# Designing a minibinder against putative 4-carboxymuconolactone decarboxylase

The target was a putative 4-carboxymuconolactone decarboxylase, possibly a single domain of it.

Target sequence: MAEIRYEVGSQVMNQVVGESGVHTREFLKGIAPDFERFLVEFPFGDIYSRPGLDLKSREIATVAALTALGYAIPQLKVHINGALNVGWTKEEIMEIMMQMAVYAGFPAALNGLNAAKEVFTARNL

Starting binder sequence: MSEFDKRFAAFMEDRIRLGFDIMPNKSPEEIFEKVFKKAYRIKAGIVTGKPSPEASLSEEQYKKFYKTFSKVFKKVLKEVQ

A model of the two together, with the target as the first chain:
């Protein structure tokens, strides 16, 4: 079961964040390999693989949470890429960022919109 | 059956049981569909090495996967009825 969690987690992570996750995994393998395993196994192998909510719904919830936190912009950009990969449109992602003004305030929402613009620009959208 | 295939079958059983636990108001057919879709996508990605949801199993691989999944699903369904 422990070995399968990493294999499943690696696949689910690739399906969601794809290339955007590679840098973080390589970085962690170099300095904290156990934490790389934890990052893969628990969020993706255990949580995201649960059948009760699809990847598309999970990823937009993650984008909302990271936008609201405000301090995790690099992780937010990884997950905006993930949201596009799992089928969210650029317009729908902008709607989520605007919605965060209601719950996290205009500064967090503006930072979210800017992070999204950077990702869209990098993807030629 | 390879050691990976045995571990993946155990993973599928776990997710099927979880499906019945967390979706008690869904029909067995709907639970099958939801759990099968996720398990298939994971399996196809591992087998092909592709990170994309476009990963797919060959006809032979799909038949084997479907048969194994269905066997485990029927086992769990029988137990939870």
């Amino acid at each position: 079961m422990a070995e399968i969690r990493y294999e499943v987690g690696s696949q689910v992570m690739n399906q969601v964040v794809g290339e955007s996750g590679v840098h973080t995994r390589e970085f962690l393998k170099g300095i904290a390999p156990d934490f790389e395993r934890f990052l893969v196994e628990f969020p993706f192998g255990d949580i995201y693989s649960r059948p009760g909510l699809d990847l598309k719904s999970r990823e937009i919830a993650t984008v909302a949470a990271l936008t609201a936190l405000g301090y995790a912009i690099p992780q937010l950009k990884v997950h905006i890429n993930g949201a596009l990969n799992v089928g969210w449109t650029k317009e729908e992602i902008m709607e989520i960022m605007m919605q965060m003004a209601v719950y996290a305030g205009f500064p967090a929402a503006l930072n979210g919109l800017n992070a999204a613009k950077e990702v869209f620009t990098a993807r030629n959208l | 059956m390879s050691e990976f295939d045995k571990r993946f079958a155990a993973f599928m059983e776990d997710r099927i049981r979880l499906g019945f636990d967390i979706m008690p108001n869904k029909s067995p057919e709907e639970i099958f569909e939801k759990v099968f879709k996720k398990a298939y996508r994971i399996k196809a990605g591992i087998v092909t090495g592709k990170p994309s949801p476009e990963a797919s199993l060959s006809e032979e691989q799909y038949k084997k996967f479907y048969k194994t999944f269905s066997k485990v699903f029927k086992k769990v369904l029988k137990e939870v009825q």

All structures and binding outcomes here were predicted computationally, not measured.

## Trial 1: L18N and K50R

The binder's Leu18, in its first helix, packed against target Arg50 and Pro51, while its loop residue Lys50 only grazed target Gln11. The predicted effect was negative, and the model could not place the binder with confidence. Polar asparagine probably covered the target's proline ring poorly, though K50R may have contributed.

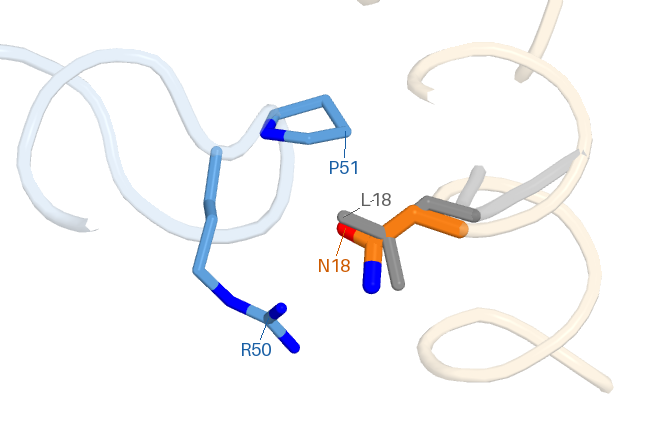
L18N beside target Arg50 and Pro51, with the old side chain in gray, the new one in orange and target residues in blue. Dashes in these pictures mark polar contacts in a single prediction; the description keeps to bonds found in a majority of the models.

## Trial 2: R15D and L18Q

From the first helix, binder Arg15 hydrogen-bonded to target Ser49 and the backbone of Gly45 and Asp46. Leu18 lay against the target's Arg50 and Pro51. By the model, this variant was less likely to bind, and its pose was uncertain. Aspartate cannot donate arginine's hydrogen bonds, and glutamine made position 18 polar, so either could have been responsible.

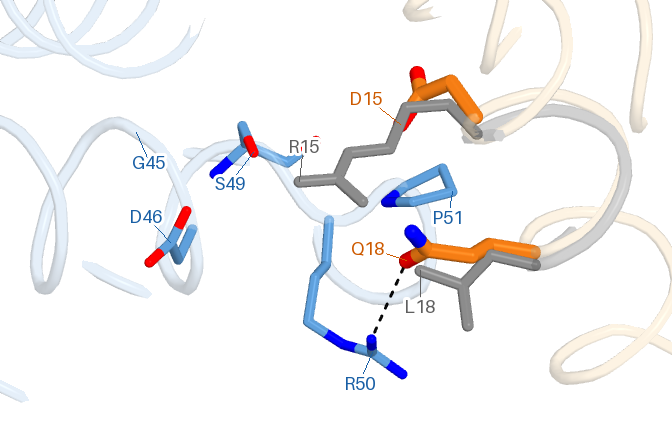
R15D and L18Q with target Gly45, Asp46, Ser49, Arg50 and Pro51.

## Trial 3: R15G and I22L

Binder Arg15 reached target Gly45, Asp46 and Ser49, and Ile22, further along the helix, rested on target Pro51 and Gly52. The pair had a negative predicted effect. No reliable complex emerged, plausibly because glycine removed the hydrogen-bonding side chain and can loosen a helix.

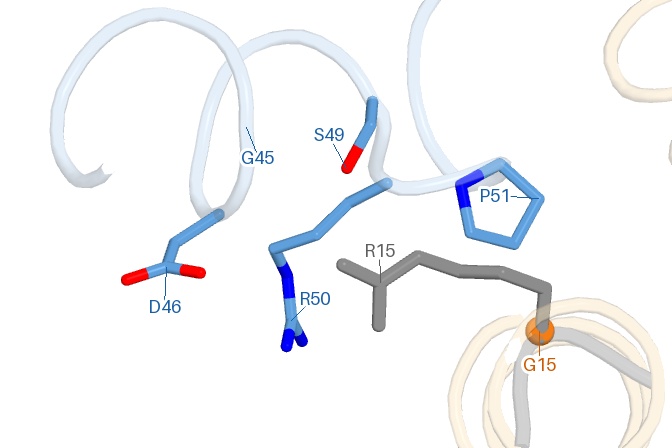
R15G near target Gly45, Asp46, Ser49, Arg50 and Pro51.

## Trial 4: I42L and I46L

In the binder's second helix, Ile42 packed against target Val8, Gln11 and Val12, and Ile46 against Gln11. The model judged binding less likely and found no dependable pose. Leucine is similarly hydrophobic but branches further from the backbone, so shape may have mattered at one or both sites.

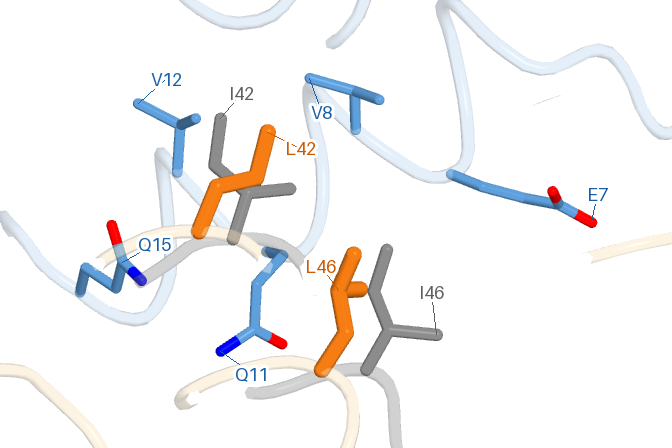
I42L and I46L facing target Glu7, Val8, Gln11, Val12 and Gln15.

## Trial 5: R15H and G45T

These mutations replaced binder Arg15, with its hydrogen bonds to target Gly45, Asp46 and Ser49, and the binder's own Gly45, a second-helix residue that brushed target Gln11. The predicted effect was negative, leaving the binder's placement unresolved. Histidine probably lacked arginine's reach, and threonine may have crowded the interface.

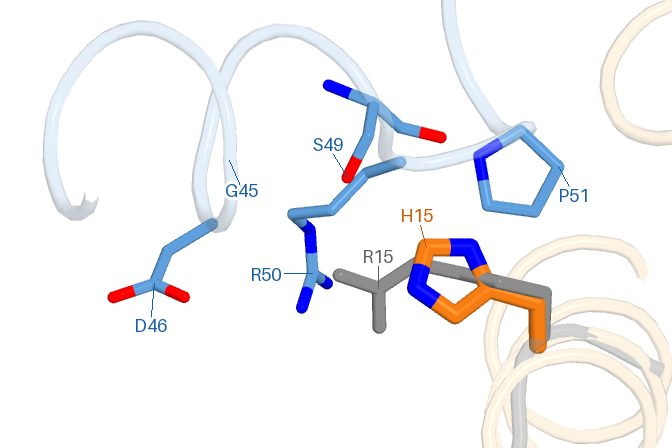
R15H with target Gly45, Asp46, Ser49, Arg50 and Pro51.

## Trial 6: A39L and P51N

Ala39, in the binder's second helix, had no consistent target contact, and the binder's loop residue Pro51 lay against target Asn14. The predicted effect was strongly positive. Both mutations were kept in what became the best design so far.

Asn51 hydrogen-bonded to target Gln11 and packed against Asn14 and Gln15, while Leu39 still made no lasting contact. Binder Arg7 gained a salt bridge to target Glu7, and binder Phe11 shifted from target Ser49 to Ile4. An amide probably suited this amide-rich patch better than proline, but Leu39 could also have helped by stabilizing the helix.

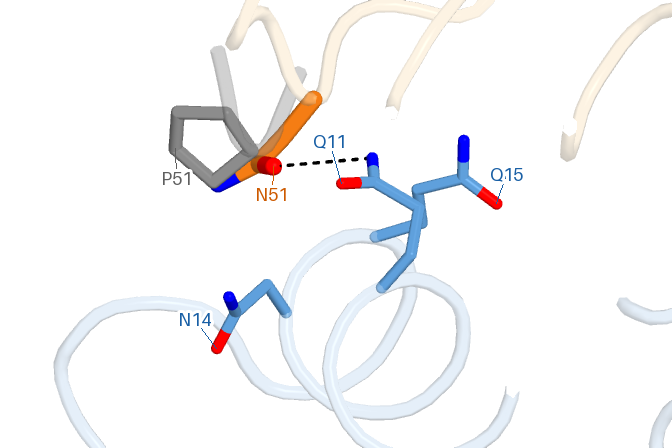
P51N next to target Gln11, Asn14 and Gln15.

## Trial 7: V35D and K50I

Binder Val35, in the second helix, packed on target Pro51, and binder Lys50 now made a backbone hydrogen bond to target Gln11. By the model, the variant was far less likely to bind than the best design so far. Asp35 hardly reached the proline, Ile50 lost the hydrogen bond, and binder Asn51 left target Gln15. Placing a charge against a nonpolar ring was probably costly, as was disturbing the loop.

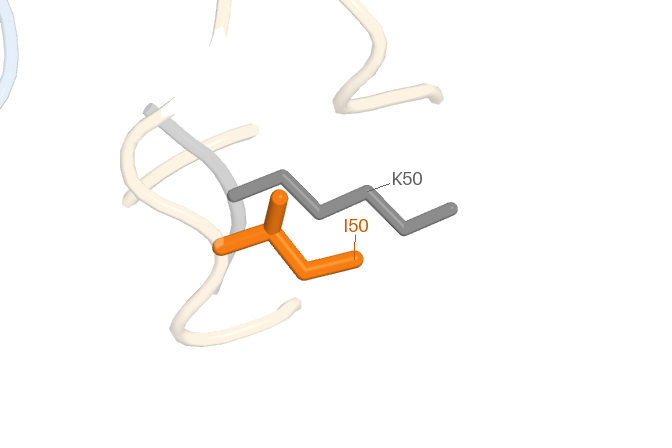
K50I, with no target residue close enough to be drawn.

## Trial 8: R15K and K38R

Binder Arg15 bonded to target Gly45, Asp46 and Ser49. Lys38, in the second helix, hydrogen-bonded to the backbone of target Tyr48, Arg50 and Leu53. Together the swaps had a negative predicted effect.

Arg38 preserved those backbone bonds and touched target Leu55, but Lys15 merely packed on Ser49. Binder Arg7 also lost its salt bridge to target Glu7. Position 15 was the likelier culprit, suggesting that it needed arginine's broad guanidinium group as well as a positive charge.

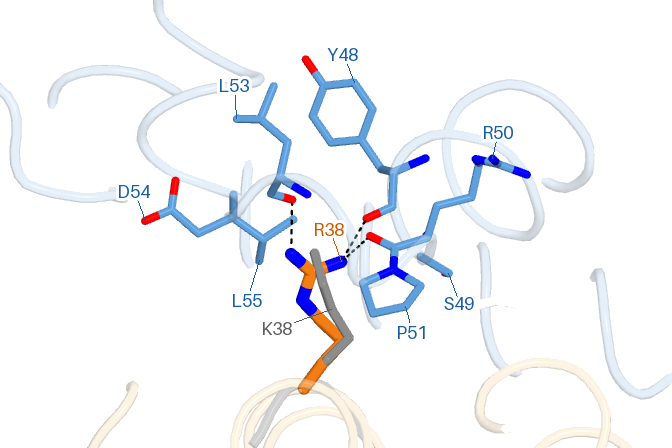
K38R among target Tyr48, Ser49, Arg50, Pro51, Leu53, Asp54 and Leu55.

## Trial 9: F4H and I42Y

Near the start of the first helix, binder Phe4 covered target Ile4 and Glu7, while Ile42 sat on target Val8 and Val12. The predicted effect was strongly negative.

His4 kept its packing and added a hydrogen bond to Glu7, and Tyr42 extended to target Ser49. However, the salt bridge from binder Arg7 to Glu7 disappeared, as did binder Asn51's contact with target Gln15. The contacts alone do not explain so large a drop, though tyrosine may have been too bulky.

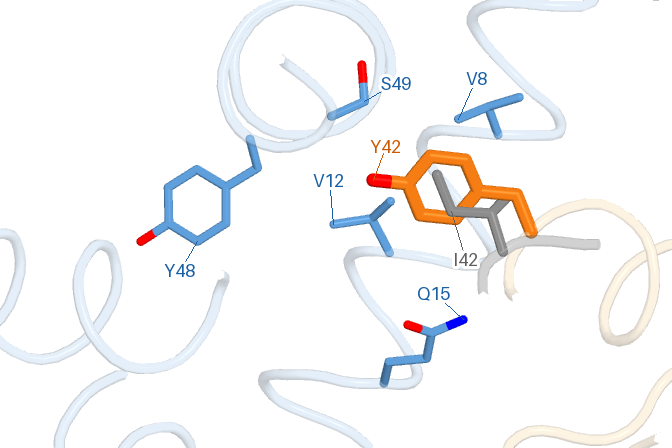
I42Y with target Val8, Val12, Gln15, Tyr48 and Ser49.

## Trial 10: L18I and I22V

Binder Leu18 lay across target Arg50 and Pro51, and Ile22 also rested on that proline. The model rated this variant more likely to bind, so it became the best design so far, with both mutations retained.

Ile18 kept the same partners, Val22 only skimmed the target loop, and binder Arg15 gained packing on target Pro51. Binder Arg7 lost its salt bridge to target Glu3. The compact side chains may have let the helix settle more comfortably against the loop.

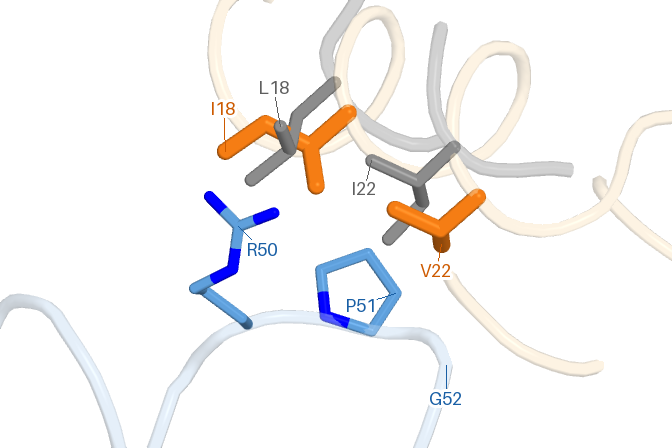
L18I and I22V beside target Arg50, Pro51 and Gly52.

## Trial 11: F11R and G19A

In the binder's first helix, Phe11 packed against target Ile4 and Val8, and Gly19 just touched target Pro51. Binding became much less likely by the model, which gave no trustworthy pose. Arginine probably fitted the hydrophobic patch badly, and alanine's methyl group may have obstructed the approach to the proline.

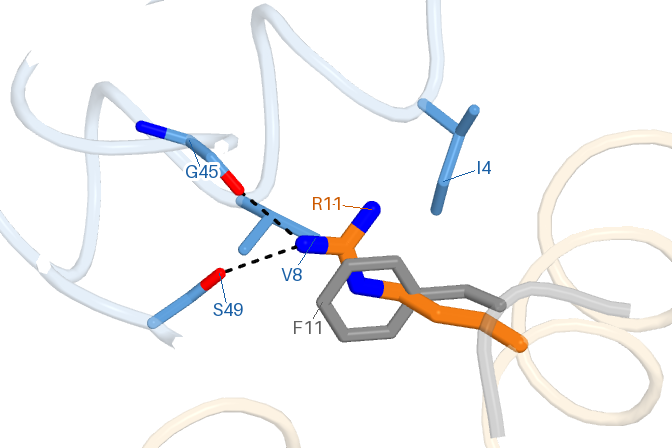
F11R near target Ile4, Val8, Gly45 and Ser49.

## Trial 12: F4K and I46Y

Binder Phe4 lay on target Ile4 and Glu7, and Ile46 on target Val8 and Gln11. These mutations had a large negative predicted effect.

Lys4 left Ile4 and scarcely met Glu7, despite their opposite charges. Tyr46 stayed against Gln11 and made a backbone hydrogen bond to it, but lost Val8. Binder Phe8 also came away from target Ile4. Lost hydrophobic packing was the likely cost.

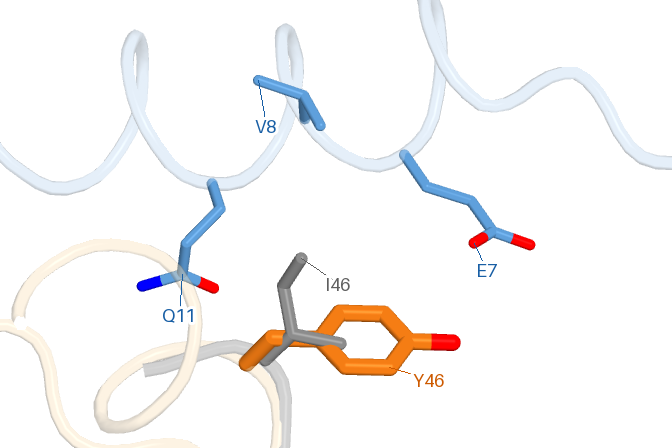
I46Y with target Glu7, Val8 and Gln11.

## Trial 13: I18L and N51P

Both mutations restored starting residues, replacing binder Ile18, on target Arg50 and Pro51, and binder Asn51, then packed on target Asn14. The predicted effect was negative.

Leu18 touched the same residues, but the restored proline made little contact with Asn14, and binder Arg15 lost its packing on target Pro51. This agreed with the earlier gains, without showing which position mattered more.

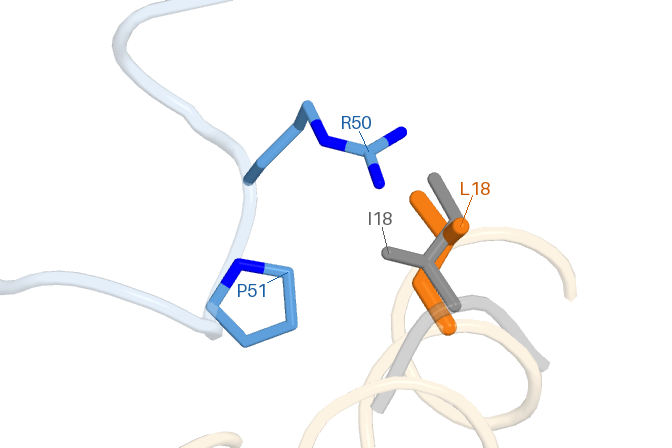
I18L against target Arg50 and Pro51.

## Trial 14: V22N and K38E

Binder Val22 lightly touched the target loop, whereas Lys38 hydrogen-bonded to the backbone of target Tyr48, Arg50 and Leu53. The model found this variant far less likely to bind.

Glu38 lost all those bonds and only grazed target Asp54, while Asn22 brushed target Arg50. Backbone carbonyls need hydrogen-bond donors, which glutamate's side chain lacks. That probably outweighed any benefit from removing a positive charge near target Arg58.

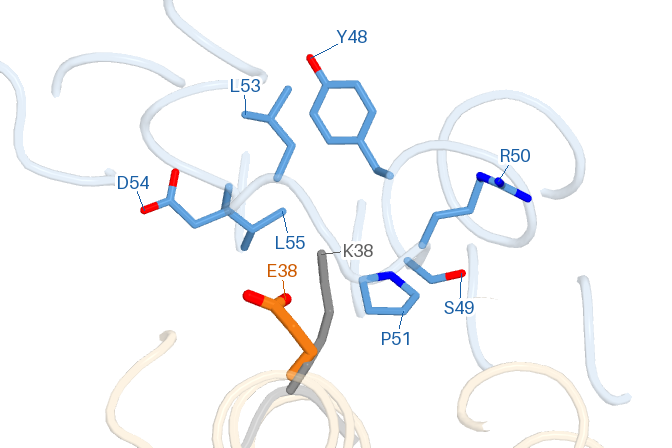
K38E with target Tyr48, Ser49, Arg50, Pro51, Leu53, Asp54 and Leu55.

## Trial 15: M23S and G45Q

The binder's loop residue Met23 had marginal contact with target Pro51 and Gly52, as did binder Gly45 with target Gln11. The predicted effect was sharply negative.

Ser23 made no persistent contact. Gln45 packed on target Gln11 and Gln15 and hydrogen-bonded to the latter, but binder Arg41 and Lys50 lost their backbone bonds to those glutamines. The larger side chain may have displaced its neighbours, or losing methionine may have weakened the fold.

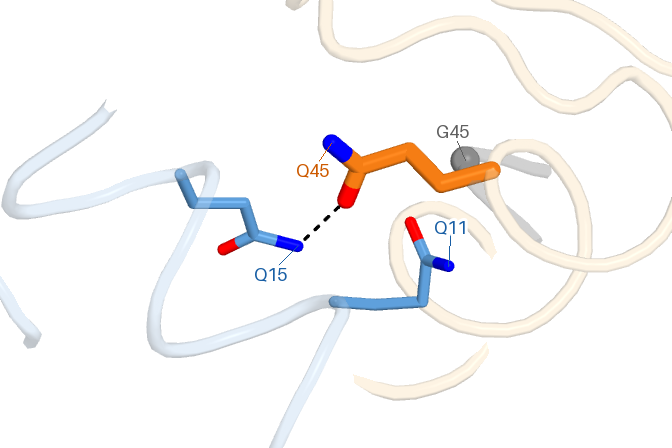
G45Q next to target Gln11 and Gln15.

## Trial 16: K38R and R41G

Binder Lys38 bonded to the backbone of target Tyr48, Arg50 and Leu53. A helical turn away, Arg41 packed on target Gln15 and made a backbone hydrogen bond to it. The predicted effect was positive, and both mutations were carried forward.

Arg38 kept lysine's bonds and added the backbone of target Ser49, while Gly41 only skimmed target Gln11. In the binder's loop, Asn51 gained a hydrogen bond to target Asn14 and Ser52 a backbone bond to Gln15, although Lys50 lost its bond to Gln11. Binder Arg7 regained its salt bridge to target Glu3.

Glycine may have made room for the loop. K38R had also appeared in the unfavorable trial 8, there with Lys15 instead of Arg15, so its own contribution remained uncertain.

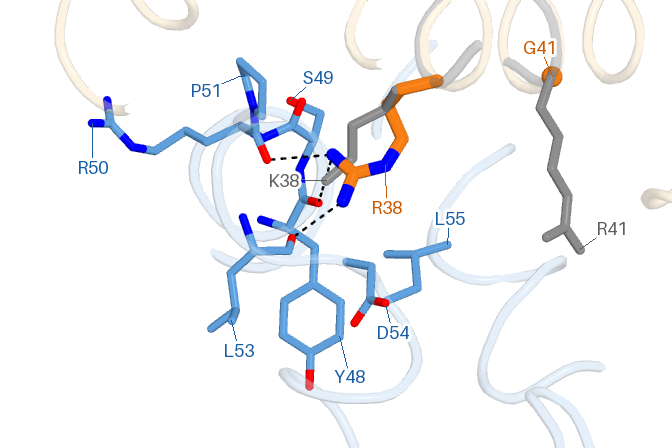
K38R and R41G with target Tyr48, Ser49, Arg50, Pro51, Leu53, Asp54 and Leu55.

## The final design

The best design overall came from trial 16 and carried L18I, I22V, K38R, A39L, R41G and P51N. By the model, it was far more likely to bind than the starting design, and its interface was predicted with confidence.

Final binder sequence: MSEFDKRFAAFMEDRIRIGFDVMPNKSPEEIFEKVFKRLYGIKAGIVTGKNSPEASLSEEQYKKFYKTFSKVFKKVLKEVQ

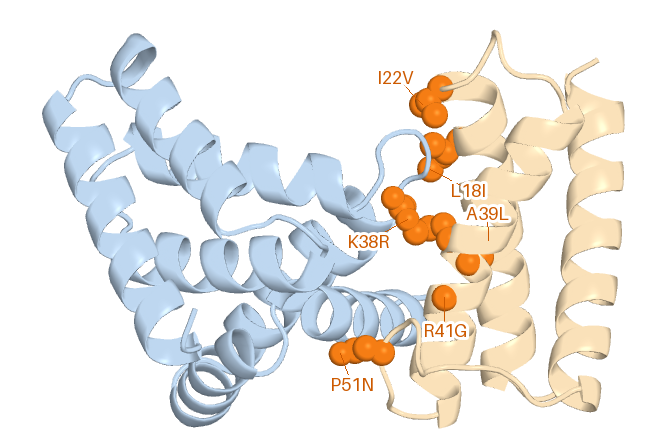
The final complex, with the target in pale blue, the binder in pale orange and side chains that differ from the start as orange spheres.

## What this target wants from a binder

Because mutations came in pairs, preferences at single positions are inferences. The predictions favored long, positive hydrogen-bond donors facing the target backbone from Gly45 to Leu53: arginine at binder position 15, and arginine or lysine at 38. Every variant that replaced Arg15 fared worse, as did the one with glutamate at 38.

They also favored hydrophobic cover for target Ile4, Val8 and Val12, supplied by binder Phe4, Phe8, Phe11, Ile42 and Ile46, with Arg7 pairing with target Glu3 nearby. Compact nonpolar residues at binder positions 18, 22 and 35 suited the loop around target Pro51. Target Asn14 and Gln15 were best met by a polar binder loop containing Asn51 and Ser52.

The predictions argued against polar or charged replacements on the hydrophobic patches, leucine or tyrosine at binder positions 42 and 46, and side chains in place of binder Gly19 or Gly45. They did not reward a new hydrogen bond when established contacts were lost along with it.